Designing a small helical binder for thioredoxin

The target was a thioredoxin, a small redox protein, from the bacterial candidate phyla.

Target sequence: MPAVHLDSNNFKASVEDAKGVVFVDFFAVWCGPCQMSAPIVDKMVEDYAGKAAIVKVDVDQAREPAMKYNVMSIPTFIVFKDGQEVDRQIGFPGEDALKAMVDKAIKS

The site comprised the target's loop residues Val29, Trp30, Val59, Asp60 and Val71 to Ile74, together with helical Arg63, Ala66 and Met67 and the strand residue Ile90. The binder had 71 residues and three helices.

Starting binder: SERERERRIRDIVRDGLNMAEYLKKEEGLSEEEVLREVEEHLEIFAGEDPDFEEILREFRRRFPRVMERLR

Folding the sequences together gives this model.
């Protein structure tokens, strides 16, 4: 099941006002490494169902969230716990590293 | 640190060049249109970076080489 794309209108409610863990993949269609991470992020939706929300933000379609969090290169992955940024990774670090980010936030 | 600064500049310039390649190859824009679109993107996302002038200079230096490779 593909990850839901957030935009500027629903980012606050879905991420900043949410309880629990939200993993956000900031991407763009022109980003080659983002194309490599996309199927992994989509798989994580099911892997973390009931444990964490896995969502995506297209920086060209949703400028405000990307600018607010100073996302200046992509992909950038940011993990939120109860609406607060607790971790970030610039660049695609591989599947195991992305899952480790989410797992750490769940257990914290 | 100077190492973090250099990485940040490199990453931003690389994104701009990747966007340029995409716009040229996948959307078929002219080189002039590609340049205009990518520089607007860089200004929006990095225009307040204290190293923005260096970012723009490095992008402009490498842009013609990317366009030449795609011809």
């Amino acid at each position: 099941m593909p990850a839901v794309h957030l935009d500027s209108n629903n980012f606050k409610a879905s991420v900043e006002d949410a309880k629990g863990v939200v993993f956000v993949d900031f991407f763009a269609v022109w980003c080659g490494p983002c194309q490599m991470s996309a199927p992994i992020v989509d798989k994580m939706v099911e892997d973390y169902a009931g444990k964490a929300a896995i969502v995506k933000v297209d920086v060209d379609q949703a400028r405000e969230p990307a600018m607010k969090y100073n996302v200046m290169s992509i992909p950038t992955f940011i993990v939120f716990k109860d609406g607060q940024e607790v971790d970030r990774q610039i660049g695609f670090p591989g599947e195991d590293a992305l899952k480790a980010m989410v797992d750490k936030a769940i257990k914290s | 640190s100077e190492r973090e600064r250099e990485r940040r500049i490199r990453d931003i310039v690389r994104d701009g060049l990747n966007m340029a390649e995409y716009l040229k190859k996948e959307e078929g824009l002219s080189e002039e249109e590609v340049l205009r679109e990518v520089e607007e993107h860089l200004e929006i996302f990095a225009g307040e970076d204290p190293d923005f002038e260096e970012i723009l200079r490095e992008f402009r230096r490498r842009f013609p080489r990317v366009m030449e490779r795609l011809r």

All structures and effects described here were computed, with designs judged at the predicted interface, and none was measured. Each mutant was made from the best binder so far, called the reference, and compared with it.

1. The first mutant changed Ile44 to Arg and Phe45 to Tyr in the binder's second helix. Both old residues had rested on target Arg63, and Phe45 also on target Val59 and Met67. With these replacements, predicted affinity fell sharply. No reliable pose emerged, perhaps because a positive charge faced that arginine or a hydroxyl entered a greasy patch. The starting design remained the reference.

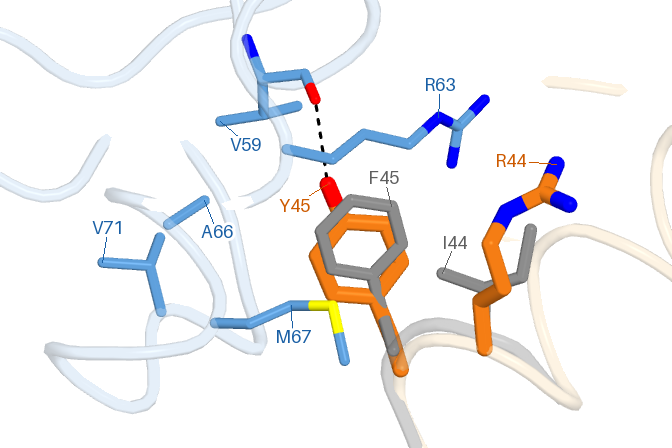
Ile44 to Arg and Phe45 to Tyr near target Val59, Arg63 and Met67, with old side chains gray, new ones orange and target residues blue. Throughout, dashed lines are the polar contacts of just the one model drawn; only those that persist from model to model count as bonds in the text.

2. This mutant combined Asp15 to Lys, Met19 to Leu and Asp49 to Ser. In the first helix, Asp15 had hydrogen-bonded to the target's Ile74 backbone and touched its Trp30 and Ser73, while Met19 lay on the same tryptophan. Asp49, in a loop, had grazed target Met72. Modelled binding seemed far weaker than for the reference. The complex could not be placed with confidence, possibly because lysine cannot accept a hydrogen bond as aspartate can.

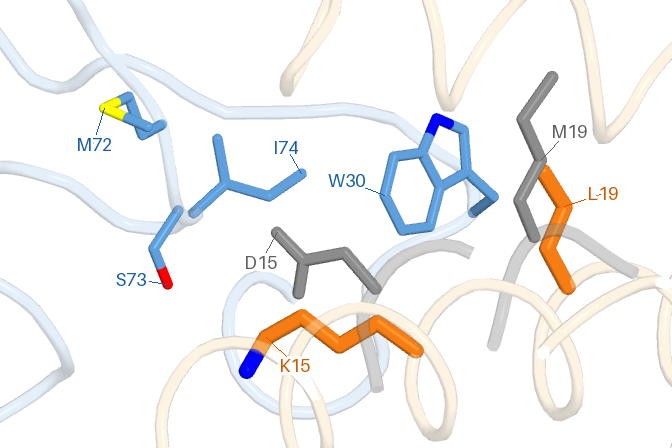
Asp15 to Lys and Met19 to Leu beside target Trp30, Ser73 and Ile74.

3. Next came Asn18 to Arg, Met19 to Tyr and Phe45 to His. Asn18 had brushed target Trp30, Met19 had packed against it, and Phe45 had covered target Val59, Arg63 and Met67. Relative to the reference, these made a much poorer predicted binder. The pose was uncertain, though a smaller, polar ring plausibly suited that patch badly.

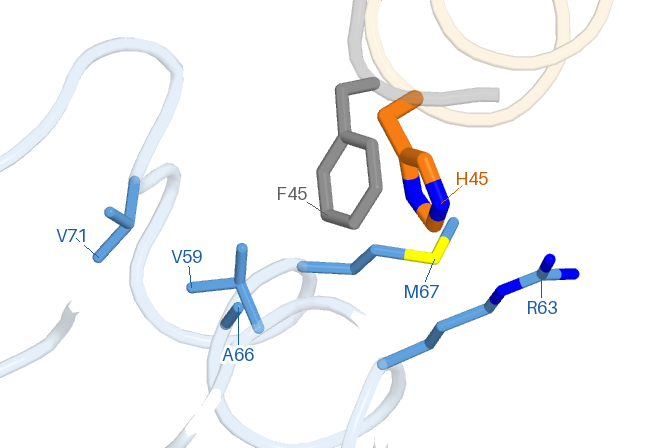
Phe45 to His, overlaid on the earlier design's pose, near target Val59, Arg63 and Met67.

4. Ile12 to Val shortened a first-helix side chain that had packed on target Met72. The prediction made this a winner for binding. Valine kept the contact, and binder Arg8 now reached Met72 too, suggesting that one less carbon let the helix settle more comfortably. This mutant became the reference.

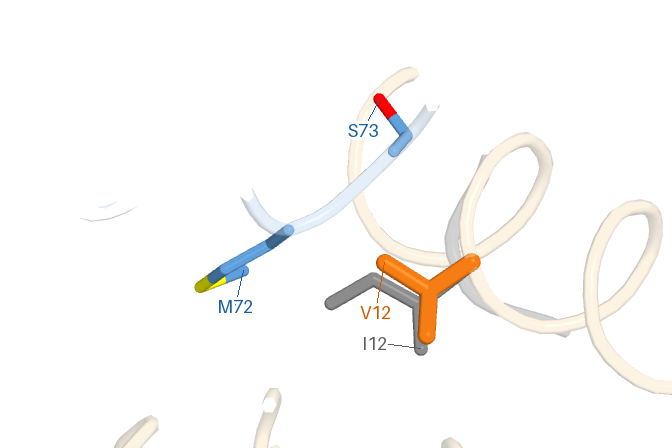
Ile12 to Val beside target Met72 and Ser73.

5. Asp49 to Phe altered a loop residue that by now lay against target Met72. The model expected binding to fall. Phenylalanine touched the same methionine and found no further partner, so the contacts did not explain the decline. The aspartate stayed.

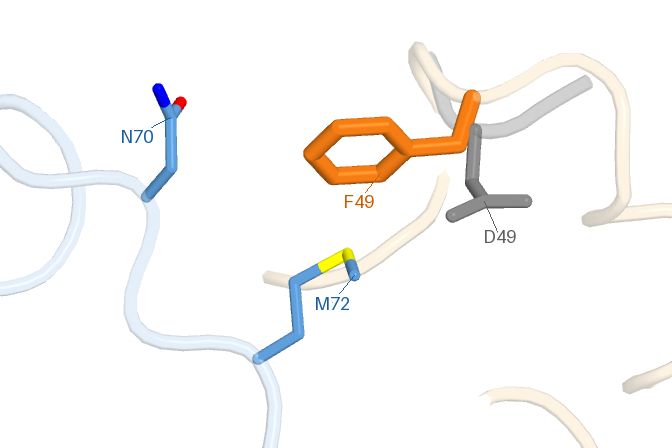
Asp49 to Phe near target Asn70 and Met72.

6. The replacements were Asp15 to Gly, Ile44 to Leu and Phe45 to Tyr. Asp15 had bonded to the target's Ile74 backbone, Ile44 now touched target Met67, and Phe45 spanned target Val59, Arg63 and Met67. The set was predicted to be highly detrimental to binding, and it gave no trustworthy pose. Glycine removed the bonding side chain and tends to loosen helices, although the other changes may have contributed.

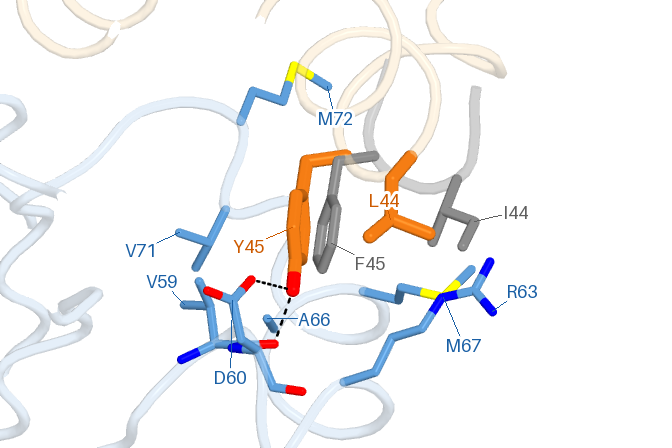
Ile44 to Leu and Phe45 to Tyr near target Val59, Arg63 and Met67.

7. Here Ile44 to Phe accompanied Asp49 to Ser and Glu58 to Arg. Ile44 had touched target Met67 and Asp49 target Met72, whereas Glu58, in the third helix, had no lasting partner. With all three in the binder, computed affinity rose. Phe44 lay on both Arg63 and Met67 of the target, binder Glu40 formed a salt bridge with that arginine, and Phe45 traded target Met67 for Ala66. Ser49 only skimmed Met72, binder Arg8 left it, and Arg58 made no steady contact. An aromatic face suits both arginine and methionine, which may explain the gain, but Phe44 was not tested alone. All three replacements entered the reference.

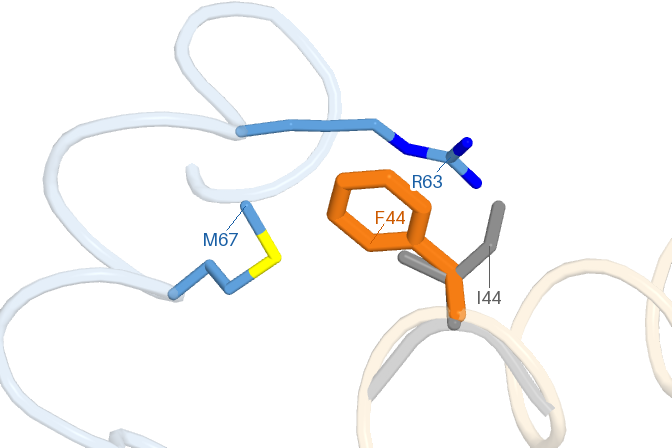
Ile44 to Phe beside target Arg63 and Met67.

8. This mutant carried Asp15 to Thr, Glu40 to Gly and Phe45 to Val. The old residues had supplied, respectively, the bond to target Ile74, the salt bridge to target Arg63, and packing on target Val59, Arg63 and Ala66. Predicted binding strength looked far below that of the reference. No convincing pose remained, probably because several supports went at once.

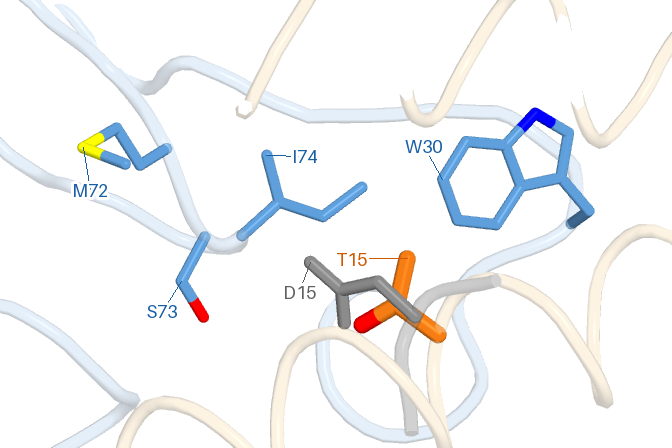
Asp15 to Thr among target Trp30, Met72, Ser73 and Ile74.

9. Arg14 to Glu, Glu40 to Val and Phe45 to Leu were made together. Arg14 had grazed target Ile74, Glu40 had paired with target Arg63, and Phe45 had covered target Val59, Arg63 and Ala66. The result was a far poorer binder in the model. Glu14 had no steady partner, Val40 hardly reached Arg63, and Leu45 merely brushed target Ala66, Met67, Val71 and Met72. Hydrophobic character alone apparently could not replace a charge pair and a broad ring.

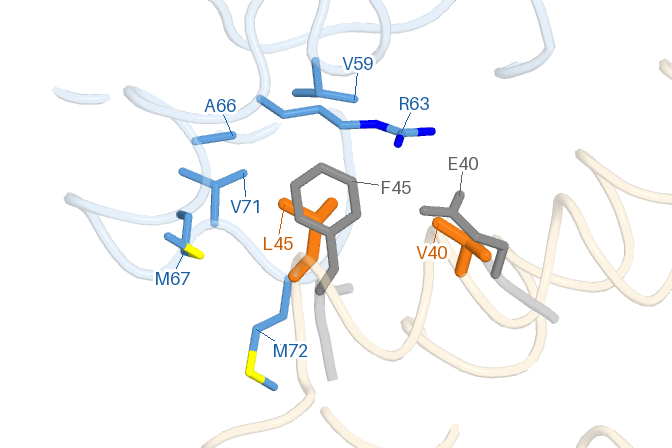
Glu40 to Val and Phe45 to Leu near target Arg63, Ala66 and Met67.

10. The replacements were Val12 to Met, Asp15 to Glu and Glu40 to Lys, at positions that had engaged the target's Met72, Ile74 backbone and Arg63, respectively. The combination was a heavy loser for predicted binding. With no dependable pose, one could only suspect that lysine repelled the arginine or that the longer side chains fitted poorly.

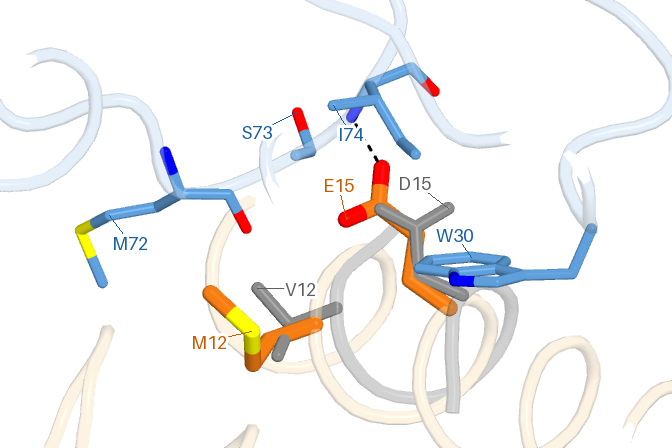
Val12 to Met and Asp15 to Glu near target Trp30, Met72 and Ile74.

11. Asn18 to Trp and His41 to Tyr came with Phe44 to Gln. Asn18 had touched target Trp30 lightly and His41 more firmly, while Phe44 lay across target Arg63 and Met67. The model expected binding to drop steeply. Trp18 reached target Pro33, Tyr41 stayed on Trp30, and Phe45 regained Met67. Gln44 packed on and hydrogen-bonded to Arg63, but it lacked the Met67 contact, and the Glu40 salt bridge disappeared. The new contacts seemingly did not repay those losses.

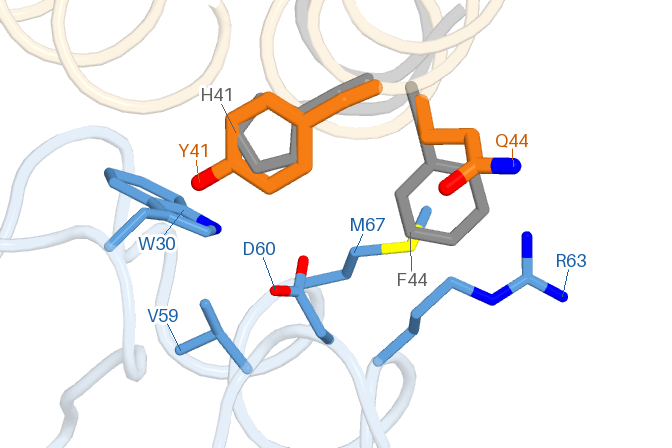
His41 to Tyr and Phe44 to Gln near target Trp30, Arg63 and Met67.

12. Val12 to Met was now made alone, where valine had packed on target Met72. It was predicted to be strongly detrimental relative to the reference. Methionine kept the same partner, so the contacts offered no explanation. Since valine also outperformed isoleucine, the space probably favored a compact side chain.

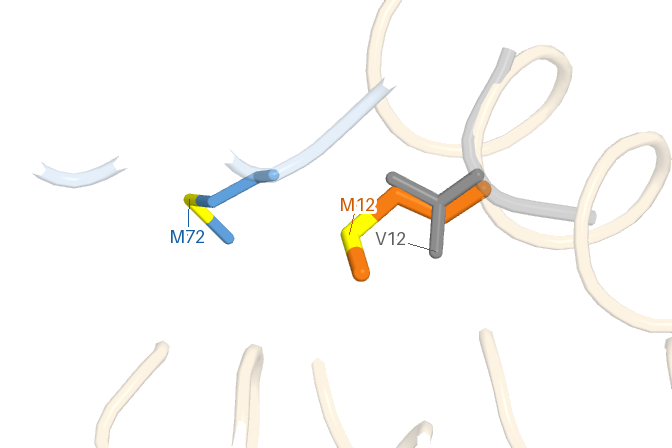
Val12 to Met beside target Met72.

13. Asn18 to Ser was paired with Arg65 to Glu. Asn18 had only brushed target Trp30, and Arg65, in the third helix, had no steady contact. When both were put into the binder, predicted affinity rose. Ser18 still skimmed Trp30, Glu65 stayed clear of the target, and Phe45 lost target Val59. The contacts did not account for the gain, and neither replacement could be singled out. Both joined the reference.

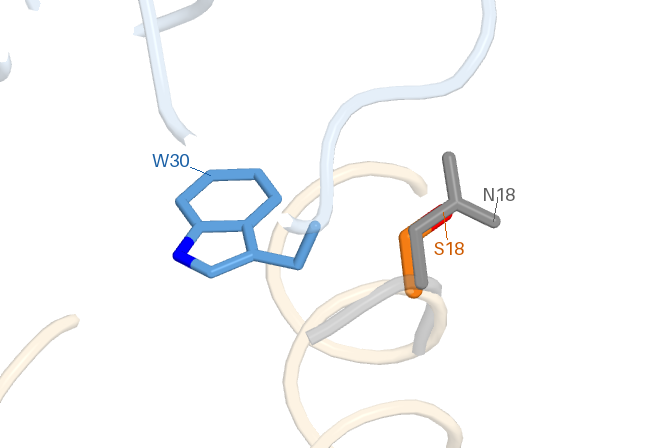
Asn18 to Ser beside target Trp30.

14. This mutant combined Val12 to Ile, Asp15 to Ser and His41 to Gly. Val12 had rested on target Met72, Asp15 had bonded to target Ile74, and His41 now lightly touched target Trp30, Asp60 and Arg63. Computed binding seemed much weaker than for the reference. The pose was unresolved, but isoleucine reversed an earlier gain and serine may have been too short to reach the backbone.

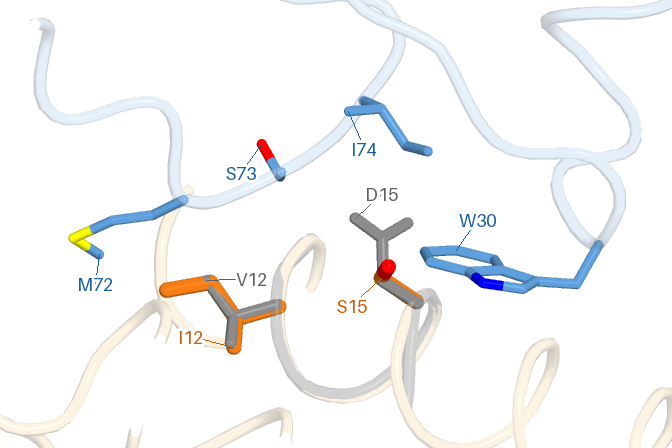
Val12 to Ile and Asp15 to Ser, overlaid on the earlier design's pose, near target Met72, Ser73 and Ile74.

15. Asp11 to Glu lengthened a first-helix residue that had grazed target Ser73 and Ile90. This made a poorer predicted binder than the reference. Glutamate kept the same charge and the same faint contacts, leaving the cause unclear.

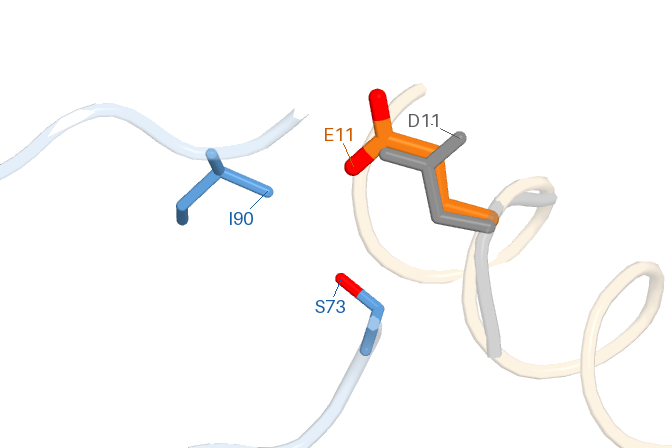
Asp11 to Glu near target Ser73 and Ile90.

16. Ser18 to Ala accompanied His41 to Phe. Both old residues had skimmed target Trp30, and His41 also target Asp60 and Arg63. The prediction marked the pair as a major loser for binding. No credible pose was found; perhaps a nonpolar ring sat badly beside those charged residues, though alanine could have shared the blame.

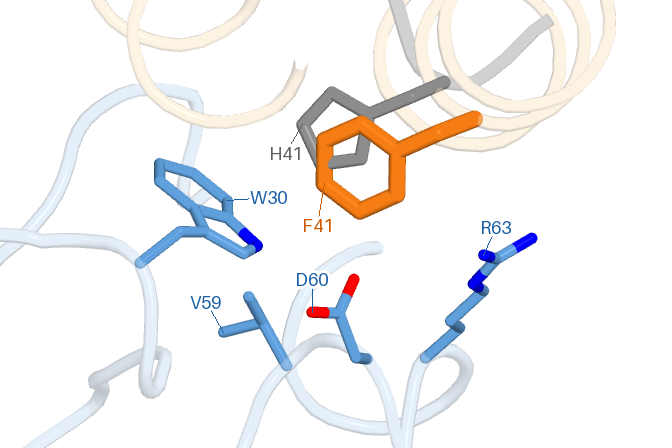
His41 to Phe among target Trp30, Val59, Asp60 and Arg63.

17. Met19 to Tyr changed a side chain that had lain on target Trp30. The model expected binding to fall. Tyrosine kept that contact, but binder Phe45 moved from target Arg63 and Ala66 to Val59. The rigid ring may have shifted the second helix, whereas flexible methionine could mold itself to the tryptophan.

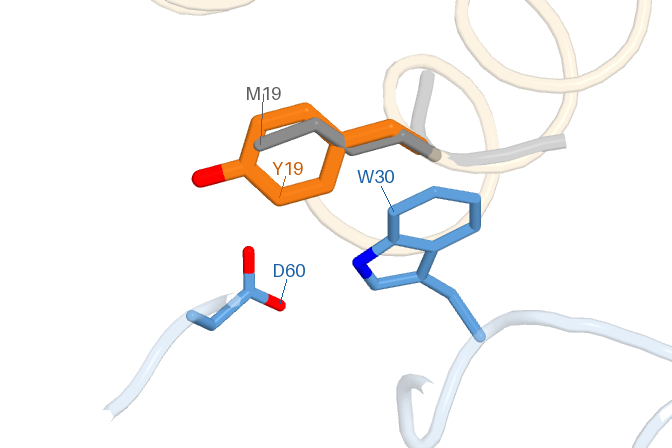
Met19 to Tyr near target Trp30 and Asp60.

18. Phe45 to Trp and Ala46 to Ile enlarged neighbors in the second helix. Phe45 had packed on target Arg63 and Ala66, and Ala46 had just reached target Met72. The pair was predicted to be very detrimental to binding. Trp45 added target Val59 and Met67, and Ile46 pressed on Met72, but binder Val12 lost that methionine and the Glu40 salt bridge broke. The extra bulk probably displaced better interactions.

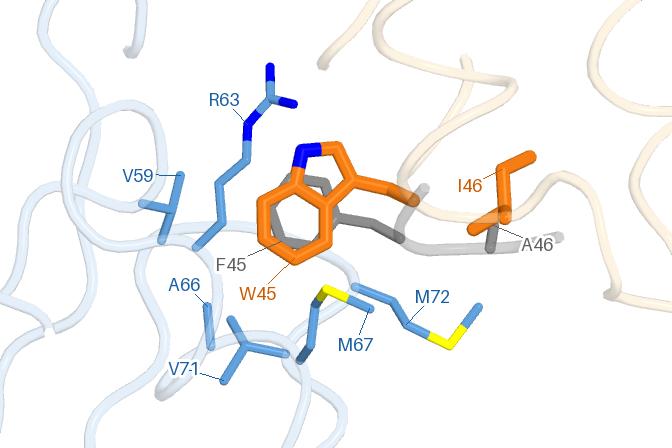
Phe45 to Trp and Ala46 to Ile near target Arg63, Met67 and Met72.

19. Asp11 to Val was combined with Phe45 to Asn. Asp11 had brushed target Ser73 and Ile90, and Phe45 had rested on target Arg63 and Ala66. With these replacements, modelled affinity fell sharply. The binder had no well-defined pose, plausibly because a small amide could not cover the ring's patch.

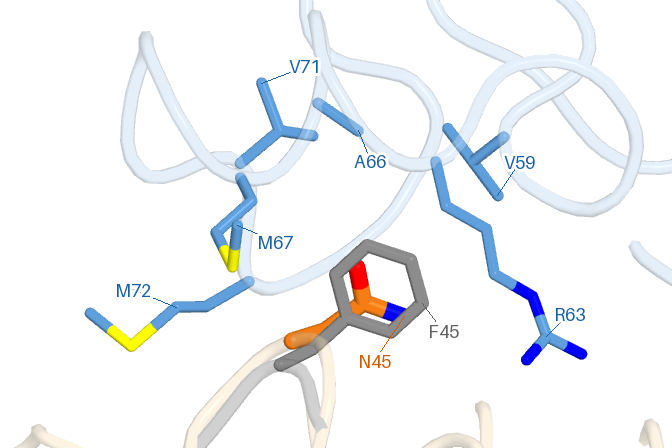
Phe45 to Asn near target Val59, Arg63, Ala66 and Met67.

The best design overall was mutant 13, predicted to bind far better than the start and with a confidently modelled interface. It carried Ile12 to Val, Asn18 to Ser, Ile44 to Phe, Asp49 to Ser, Glu58 to Arg and Arg65 to Glu.

Final binder: SERERERRIRDVVRDGLSMAEYLKKEEGLSEEEVLREVEEHLEFFAGESPDFEEILRRFRRRFPEVMERLR

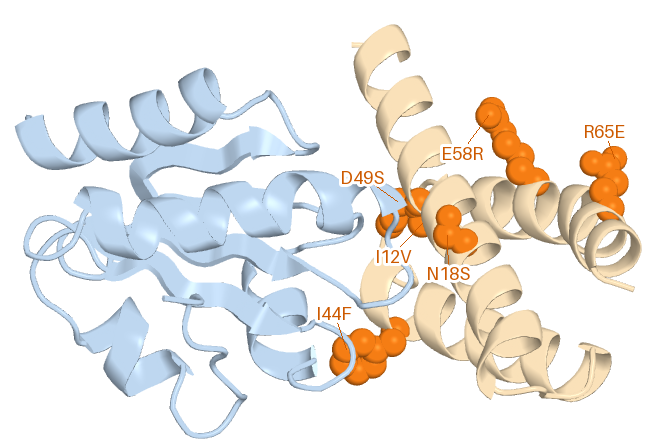
The whole final complex, with the target pale blue, the binder pale orange and side chains differing from the start as orange spheres.

On the binder's first helix, the predictions favored a compact valine at position 12 against target Met72, which Arg8 also touched in the final model. They favored aspartate at 15 for the target's Ile74 backbone and flexible methionine at 19 on target Trp30, with Tyr22 covering target Val29 and Trp30.

On the second helix, they favored an acidic residue at 40 and phenylalanines at 44 and 45, surrounding target Arg63 and reaching target Ala66 and Met67. Every mutant that altered Asp15, Glu40, His41 or Phe45 fared much worse, although always with other replacements present. The predictions argued against disturbing these residues, and against larger side chains at 11, 12, 19 and 49, where extra bulk brought those positions no new partner.